Mutating a helical minibinder against a HipA domain

A lone histidine, set in a loop just after a proline, distinguished a site otherwise rich in leucines and arginines. The site belonged to the target, a bacterial HipA N-terminal subdomain 1 domain-containing protein, and its partner was an 84-residue minibinder. All structures and binding effects described here were predicted by computation, not measured.

Target sequence: MMRGSLLESLRRLMGRQMSRSHKSARFRLEYAPPAGGGSSVTVGHLSFDGTQWSFRYDPEYRRRSDLRPIEGFPDLDKVYRATTLFPFFAVRIPHEDRPDVRRRLERDHVEEPDATDLLRMYGRHAAASPAYELVEN

Starting binder sequence: NKEKKSKLSKAEIDDLLFKLFYIIMEIKQQTGGDEEEFLKKIKKQFKKVLEQYGIEFEDVLSYFGMTEEEFYEVLLEFMKELDQ

In silico complex, binder last:
């Protein structure tokens, strides 16, 4: 029960993600320094093309020596690609089966909800990374 | 209220597993499926998530009735299944 329960739960999540619709989305990640610390800067760009997520740092962010890589993306020059949403962004969204999340999805008539929809609805702010704001383009 | 949670709800576990699923996917991609590197990174990253949410790993282990070693063995097994 114990070993099978965890593994079975992960398998169910995998099956759900692999059956998702081919939606697309584009976001930019903004960093806002502490109050009075200056204007916000664009860190990078997150996109989903219907099959693959991509993240890359903004060209200006890459050129500034005073800015450091964010967690999970240590190489400023790399284009990161994955079939599932990167952890930095995934922690920003709730489980889609939560009753309040399901009610909101139904109220807003979201067809075949996926991570792009959850990011639009919940992903702008996160307690784990309060200086970062994810904005849809 | 500084009282630590001694027992996790199903809703809390479901949300944690949702996040863990994404972490497994990313680390598998980062490591190319290397088992030793996967275990090293997943242990580090998952503990950070637990810390952020104020969740004791012991409570997660108790929920599933397994040891820490068994927990990570299951994550490794799942990671390897993604190649089928």
């Amino acid at each position: 029960m114990m070993r099978g329960s965890l593994l079975e739960s992960l398998r169910r999540l995998m099956g759900r993600q692999m059956s998702r619709s081919h939606k697309s989305a584009r976001f930019r990640l903004e960093y806002a320094p502490p109050a009075g610390g200056g204007s916000s800067v664009t860190v990078g760009h997150l996109s989903f093309d219907g099959t693959q997520w991509s993240f890359r740092y903004d060209p200006e962010y890459r050129r500034r020596s005073d800015l450091r890589p964010i967690e999970g993306f240590p190489d400023l020059d790399k284009v990161y690609r994955a079939t599932t949403l990167f952890p930095f962004f995934a922690v920003r969204i709730p489980h889609e089966d939560r009753p309040d999340v399901r009610r909101r999805l139904e109220r807003d008539h979201v067809e075949e909800p996926d991570a792009t929809d959850l990011l639009r609805m919940y992903g702008r702010h996160a307690a784990a990374s309060p200086a970062y704001e994810l904005v849809e383009n | 209220n500084k009282e630590k949670k001694s027992k996790l709800s199903k809703a809390e576990i479901d949300d944690l597993l949702f996040k863990l699923f994404y972490i497994i996917m990313e680390i598998k991609q980062q490591t190319g499926g290397d088992e030793e590197e996967f275990l090293k990174k997943i242990k580090k990253q998952f503990k950070k998530v637990l810390e952020q949410y104020g969740i004791e790993f012991e409570d997660v282990l108790s929920y599933f009735g397994m040891t820490e070693e068994e927990f990570y063995e299951v994550l490794l097994e799942f990671m390897k299944e993604l190649d089928q």

The first variant carried E26Y in binder helix 1, and its predicted effect was to improve binding greatly. The starting design had no reliable placement on the target, whereas the new Tyr26 rested against target Ala82, Phe86 and Pro87. An aromatic ring probably suited this nonpolar patch better than a carboxylate, which is costly to remove from water. The mutation was kept.

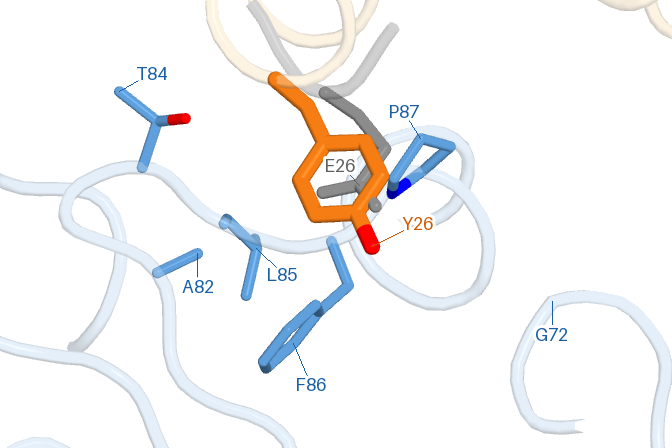
E26Y is shown near target Ala82, Phe86 and Pro87, with the old side chain gray, the new one orange and target residues blue. These views use one predicted model apiece and draw its polar contacts as dashes; only those that persist from model to model count as bonds in the text.

For L17K/F21W/Y22K/F78W, predicted affinity went sharply down, and the set was dropped. Binder Leu17, Phe21 and Phe78 had covered the target helix running from Leu6 to Gln17, while binder Tyr22 had met target Leu85, Ala90, Ile93 and Ala115. The variant could no longer be placed reliably. Buried lysines or oversized tryptophans could have been responsible.

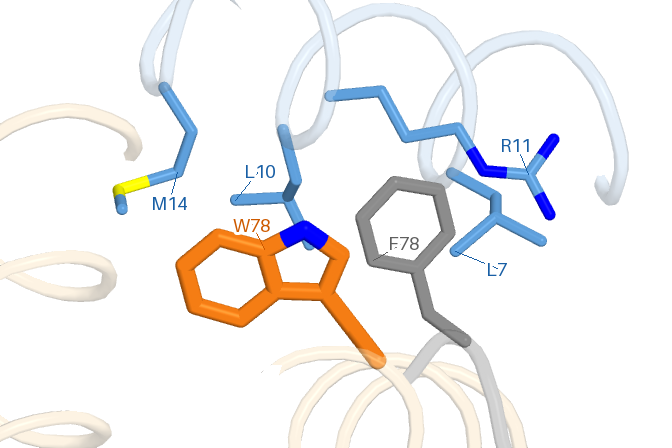
F78W is shown with target Leu7, Leu10, Arg11 and Met14.

L17P/Y26L left computed affinity greatly diminished and was also discarded. Binder Leu17 had touched target Leu6, and binder Tyr26 the patch around target Phe86, but no dependable binding arrangement remained. Proline may have disrupted helix 1, and leucine may have been a poor substitute for the ring.

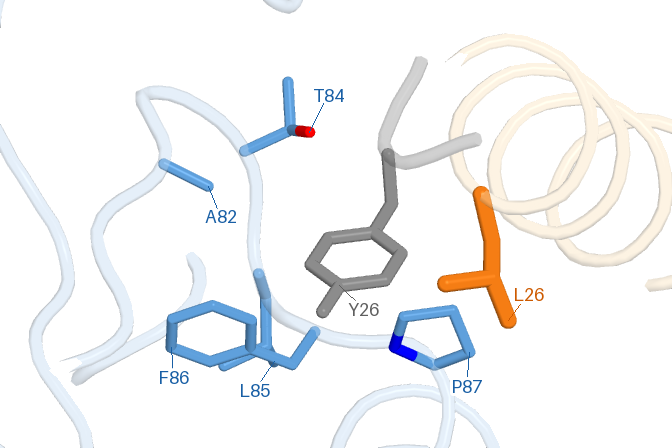
Y26L is shown with target Ala82, Phe86 and Pro87.

After E81D in helix 4, the binder was expected to bind much as before. Both acids formed a salt bridge with target Arg11, suggesting that this flexible partner could accommodate either length. Binder Glu81 stayed.

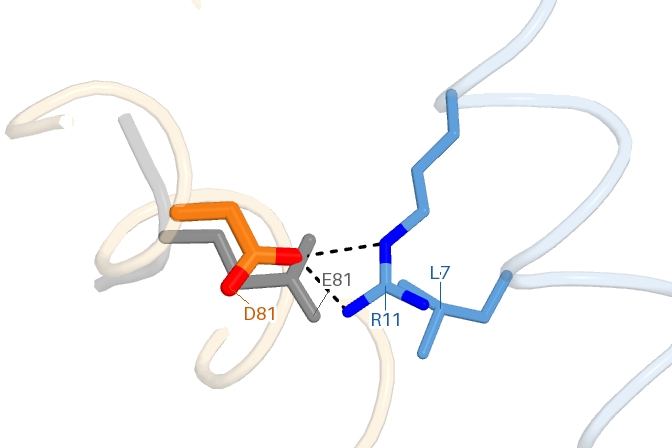
E81D is shown with target Leu7 and Arg11.

Y53F/F64Y was a predicted improvement on the best design so far, and both mutations were kept. In helix 2, binder residue 53 exchanged a hydrogen bond to the backbone of target Val91 and contact with target Ala128 for packing against Val91. In helix 3, binder Tyr64 added target Ser5 to the existing contacts with Met2 and Leu6. Either the lost hydroxyl or the added one could have helped.

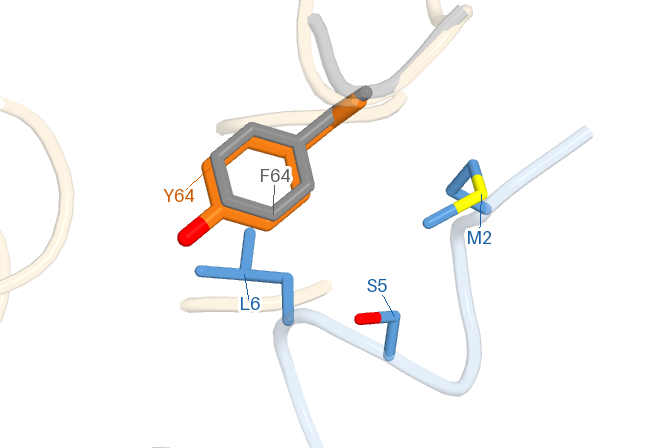
F64Y is shown with target Met2, Ser5 and Leu6.

The modelled effect of Y26A/E70Q/E73K/E81D was to reduce binding greatly, and the variant was rejected. Binder Ala26 reached only target Pro87, and binder Lys73 gave up a salt bridge to target Arg3. Contacts at binder positions 70 and 81 were unchanged. Losing the ring and reversing a charge were both plausible costs, which new contacts from binder Met25 and Gln29 did not offset.

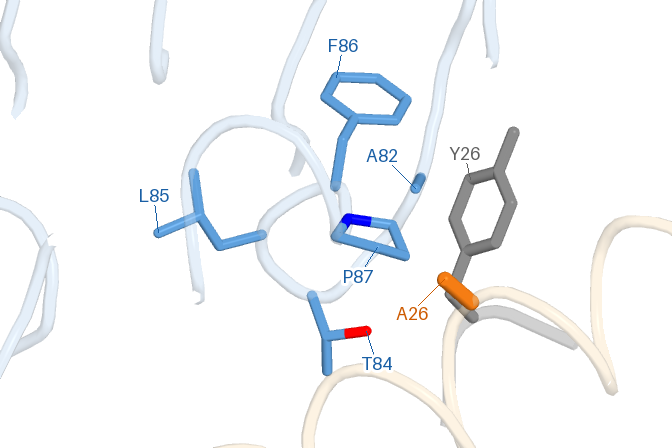
Y26A is shown with target Ala82, Phe86 and Pro87.

With I23Y in helix 1, predicted affinity went down, so isoleucine stayed. Either side chain lay against target Pro87, although the distant salt bridge from binder Glu73 to target Arg3 disappeared. The local contacts did not explain the decline.

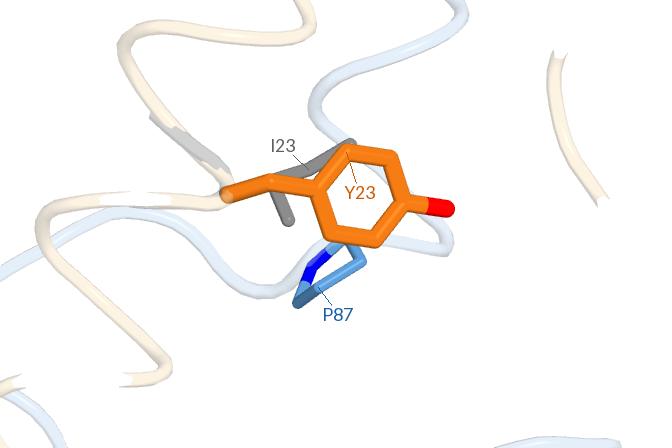
I23Y is shown with target Pro87.

Q29E in helix 1 left computed affinity greatly improved and was adopted. Like glutamine, binder Glu29 touched target Ala82 and hydrogen-bonded to the side chain and backbone of target Thr83. It now also packed against that threonine, while binder Tyr26 gained target Thr84. A charged acceptor may have strengthened the hydrogen bonds to this loop.

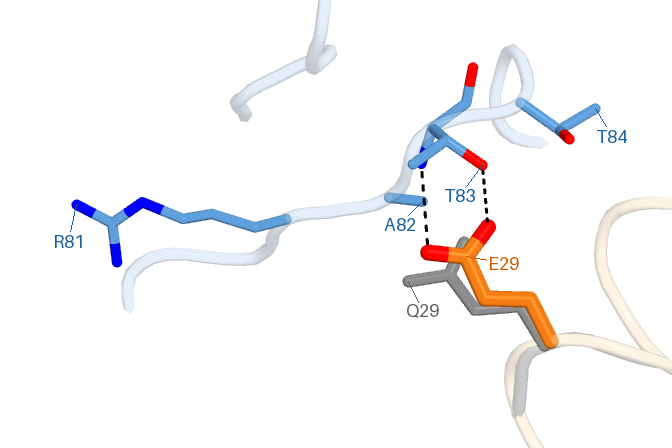
Q29E is shown with target Arg81, Ala82, Thr83 and Thr84.

After M25K/V49L, binding was expected to be about the same, and neither mutation was kept. Binder Lys25 retained target Thr84 but lost Met14, while binder residue 49 in helix 2 still only grazed target Val91. These contacts appeared to be peripheral.

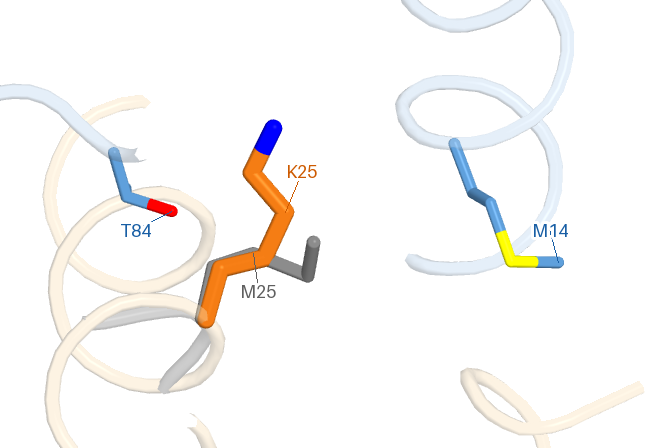
M25K is shown with target Met14 and Thr84.

F78G/E81T in helix 4 was a predicted regression and was set aside. Binder Phe78 had nestled among target Leu7, Leu10, Arg11 and Met14, a surface that glycine scarcely reached. Binder Thr81 could not replace the salt bridge to target Arg11. Lost packing, lost charge pairing and a more flexible helix could all have contributed.

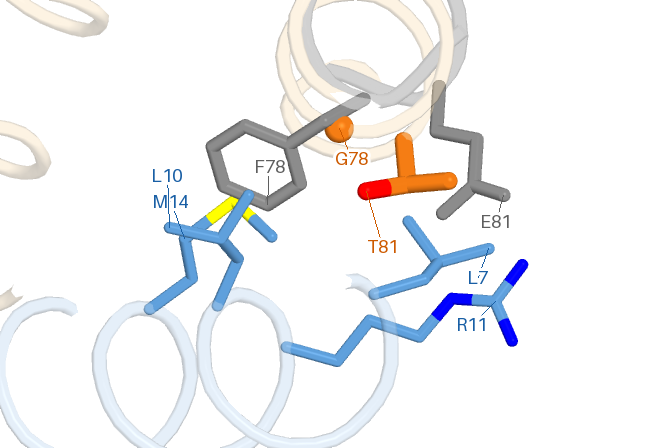
F78G/E81T is shown with target Leu7, Leu10, Arg11 and Met14.

V74D in helix 4 did essentially nothing to modelled binding and was not adopted. Binder Val74 had touched target Arg3, Leu6 and Leu7, whereas aspartate kept only Leu7. Binder Glu77 also lost its salt bridge to target Arg3, so these contacts seemed dispensable.

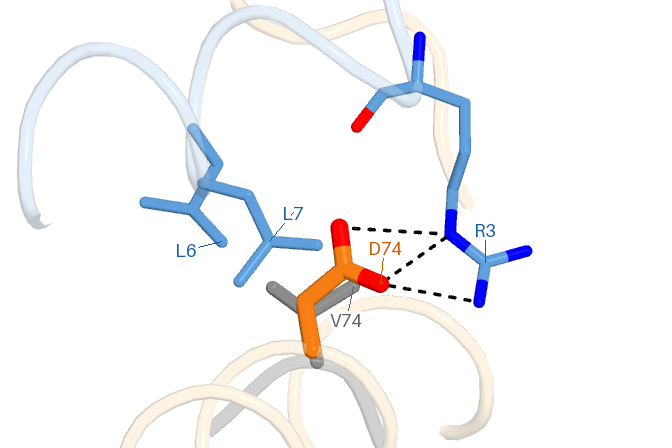
V74D is shown with target Arg3, Leu6 and Leu7.

For L82K, predicted affinity was flat, and leucine stayed. Binder Leu82 had leaned on target Met14, while lysine found no lasting partner. So near the binder's end, that contact probably contributed little.

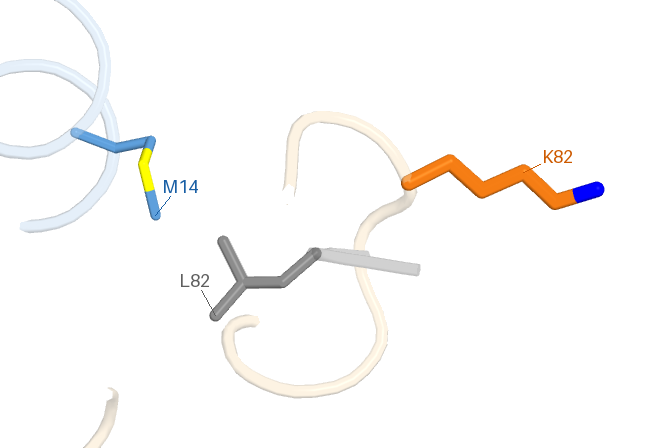
L82K is shown with target Met14.

D14S/F18H/Y22Q/F-free alternatives aside

Correction of notation aside, the next variant, D14S/F18H/Y22Q/Y64I, left computed affinity diminished and was rejected. Binder Ser14 lost target His95, and binder His18 gained a hydrogen bond to target Asp97 but lost Ile93, Pro94 and Leu118. Binder Gln22 and Ile64 made only glancing contacts where tyrosines had packed, and binder Asp15 lost its bonds to target His95 and Arg98. No single mutation could be blamed for such widespread losses.

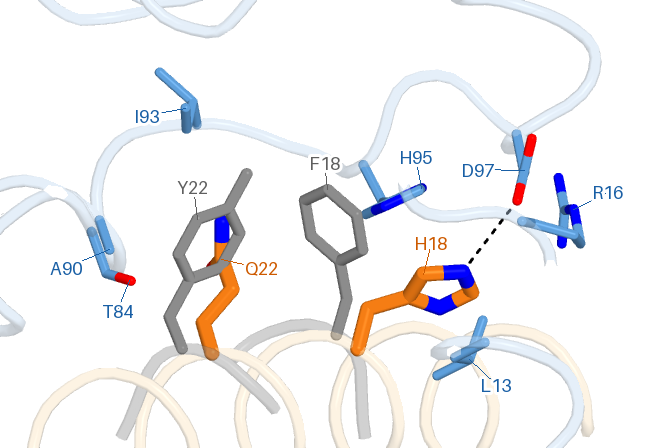
F18H/Y22Q is shown with target Leu13, Ala90, Ile93, His95 and Asp97.

After D14L/F18N/K19F/V74D, the binder was expected to bind more tightly, and all four mutations were kept. Binder Leu14 reached target Arg98 as well as His95. Binder Asn18 gave up broad packing but took over the hydrogen bond to the target Ile93 backbone from binder Lys19. The new Phe19 spread across target Pro87, Ala90 and Val91. This exchange of polar and nonpolar roles may have matched the surface better. Since V74D alone had been neutral, the gain probably arose among the helix 1 mutations.

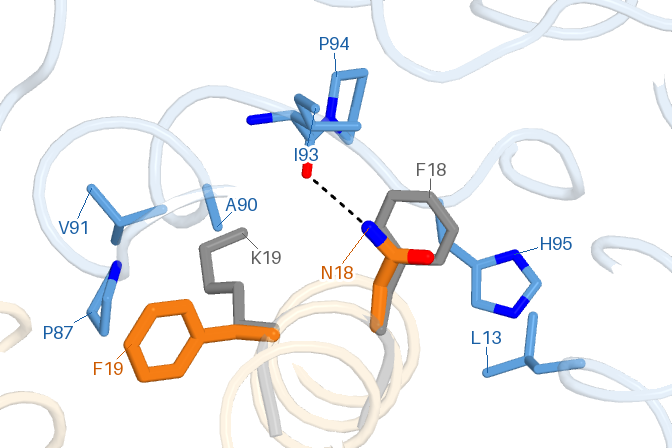
F18N/K19F is shown with target Pro87, Ala90, Val91, Ile93 and His95.

The predicted effect of F78W alone was to reduce binding, so phenylalanine stayed. Tryptophan kept target Leu10, Arg11 and Met14 but lost Leu7, and binder Leu82 parted from target Met14. Together with the earlier glycine variant, this suggested a space sized for phenylalanine.

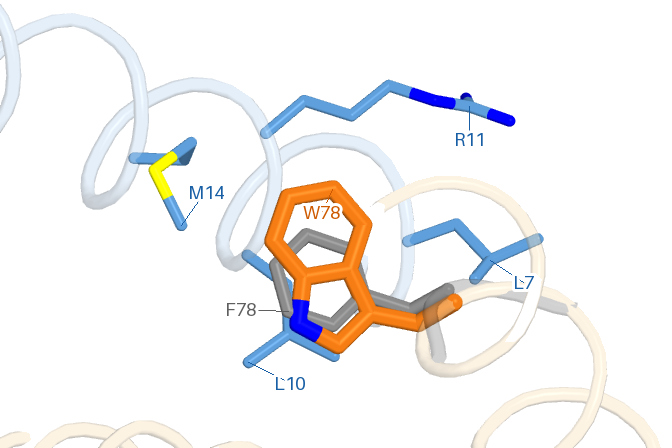
F78W is shown with target Leu7, Leu10, Arg11 and Met14.

With F21N/E81D, modelled affinity went down, and the pair was dropped. Binder Phe21 had spanned target Leu10, Leu13, Met14 and Gln17, whereas asparagine touched Leu13 and hydrogen-bonded to the Leu10 backbone. E81D preserved its salt bridge and had been neutral earlier, making the missing ring the likelier cause.

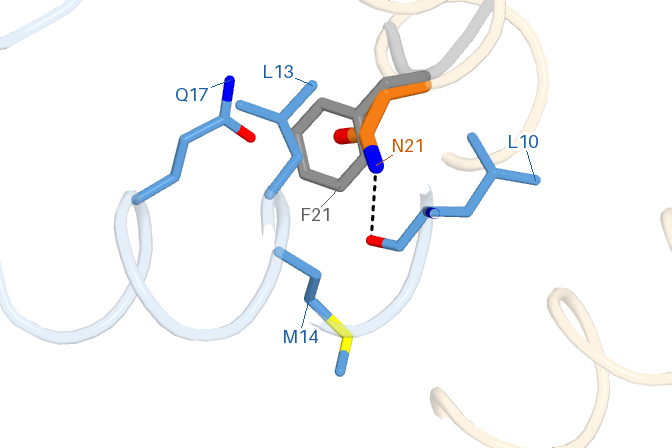
F21N is shown with target Leu10, Leu13, Met14 and Gln17.

L14D/F21N left predicted affinity greatly diminished and was discarded. Binder Asn21 again failed to reach target Met14 and Gln17, while binder Asp14 kept target His95 but lost Arg98. The steeper fall than in the preceding variant suggested that binder Leu14 was useful, even beside an arginine that might seem to invite an acid.

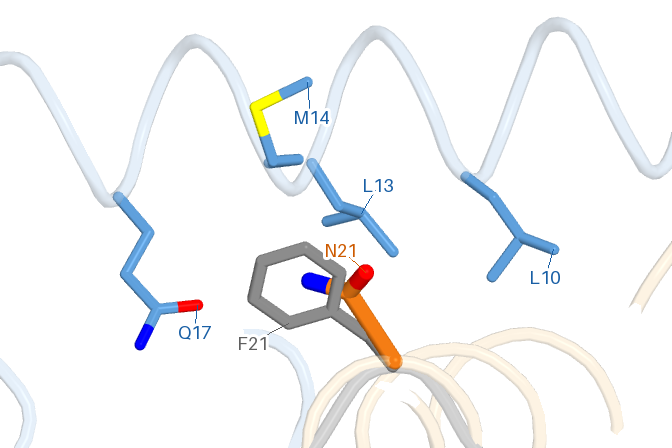
F21N is shown beside target Leu10, Leu13, Met14 and Gln17.

After D15T/L17F/E29R/Y63H, the binder was expected to bind far more loosely, and the set was rejected. Binder Thr15 lost the salt bridge to target Arg98 and the hydrogen bond to the His95 backbone. Binder Arg29 let go of the target Thr83 loop, and binder His63 of target Met2. Binder Phe17 added contacts with target Leu6 and His95, apparently too little to compensate.

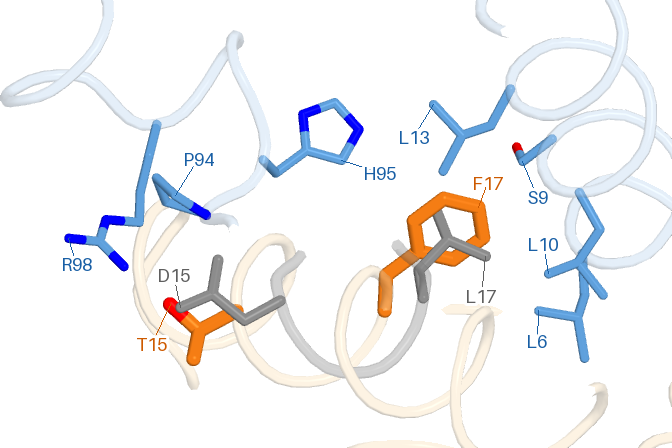
D15T/L17F is shown with target Leu6, Leu10, Leu13, His95 and Arg98.

The best design overall carried D14L/F18N/K19F/E26Y/Q29E/Y53F/F64Y/V74D. It had a confidently modelled interface and was predicted to bind far better than the starting design.

Final binder sequence: NKEKKSKLSKAEILDLLNFLFYIIMYIKEQTGGDEEEFLKKIKKQFKKVLEQFGIEFEDVLSYYGMTEEEFYEDLLEFMKELDQ

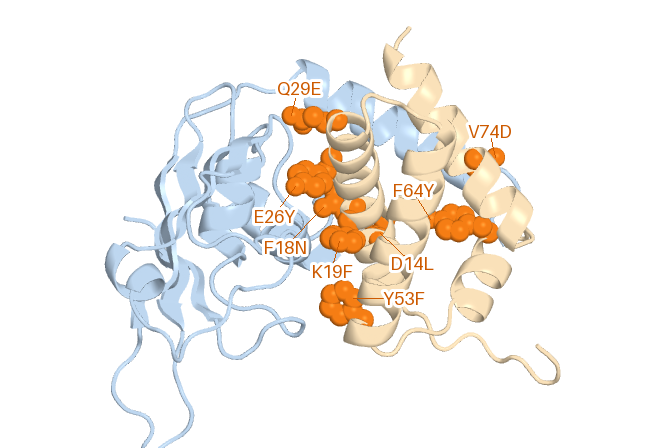
The final complex is shown with the target pale blue, the binder pale orange and side chains that differ from the start as orange spheres.

The predictions favored an interface carried mainly by binder helix 1. The clearest gains came from binder Tyr26, an aromatic ring against target Phe86 and Pro87, and binder Glu29, an acidic hydrogen-bond acceptor for the target Thr83 loop. Combined mutations gave less direct support for binder Phe19, Phe21 and Tyr22 on nonpolar surfaces, and for nonpolar Leu14, acidic Asp15 and polar Asn18 of the binder along the target His95 loop. On binder helix 4, the predictions favored phenylalanine at position 78 and accepted either acid at 81, while positions 74 and 82 tolerated charge. They argued against larger rings at binder positions 23 and 78, and against combinations that stripped away the central aromatics, removed the acids at 15 and 29, or put proline into helix 1.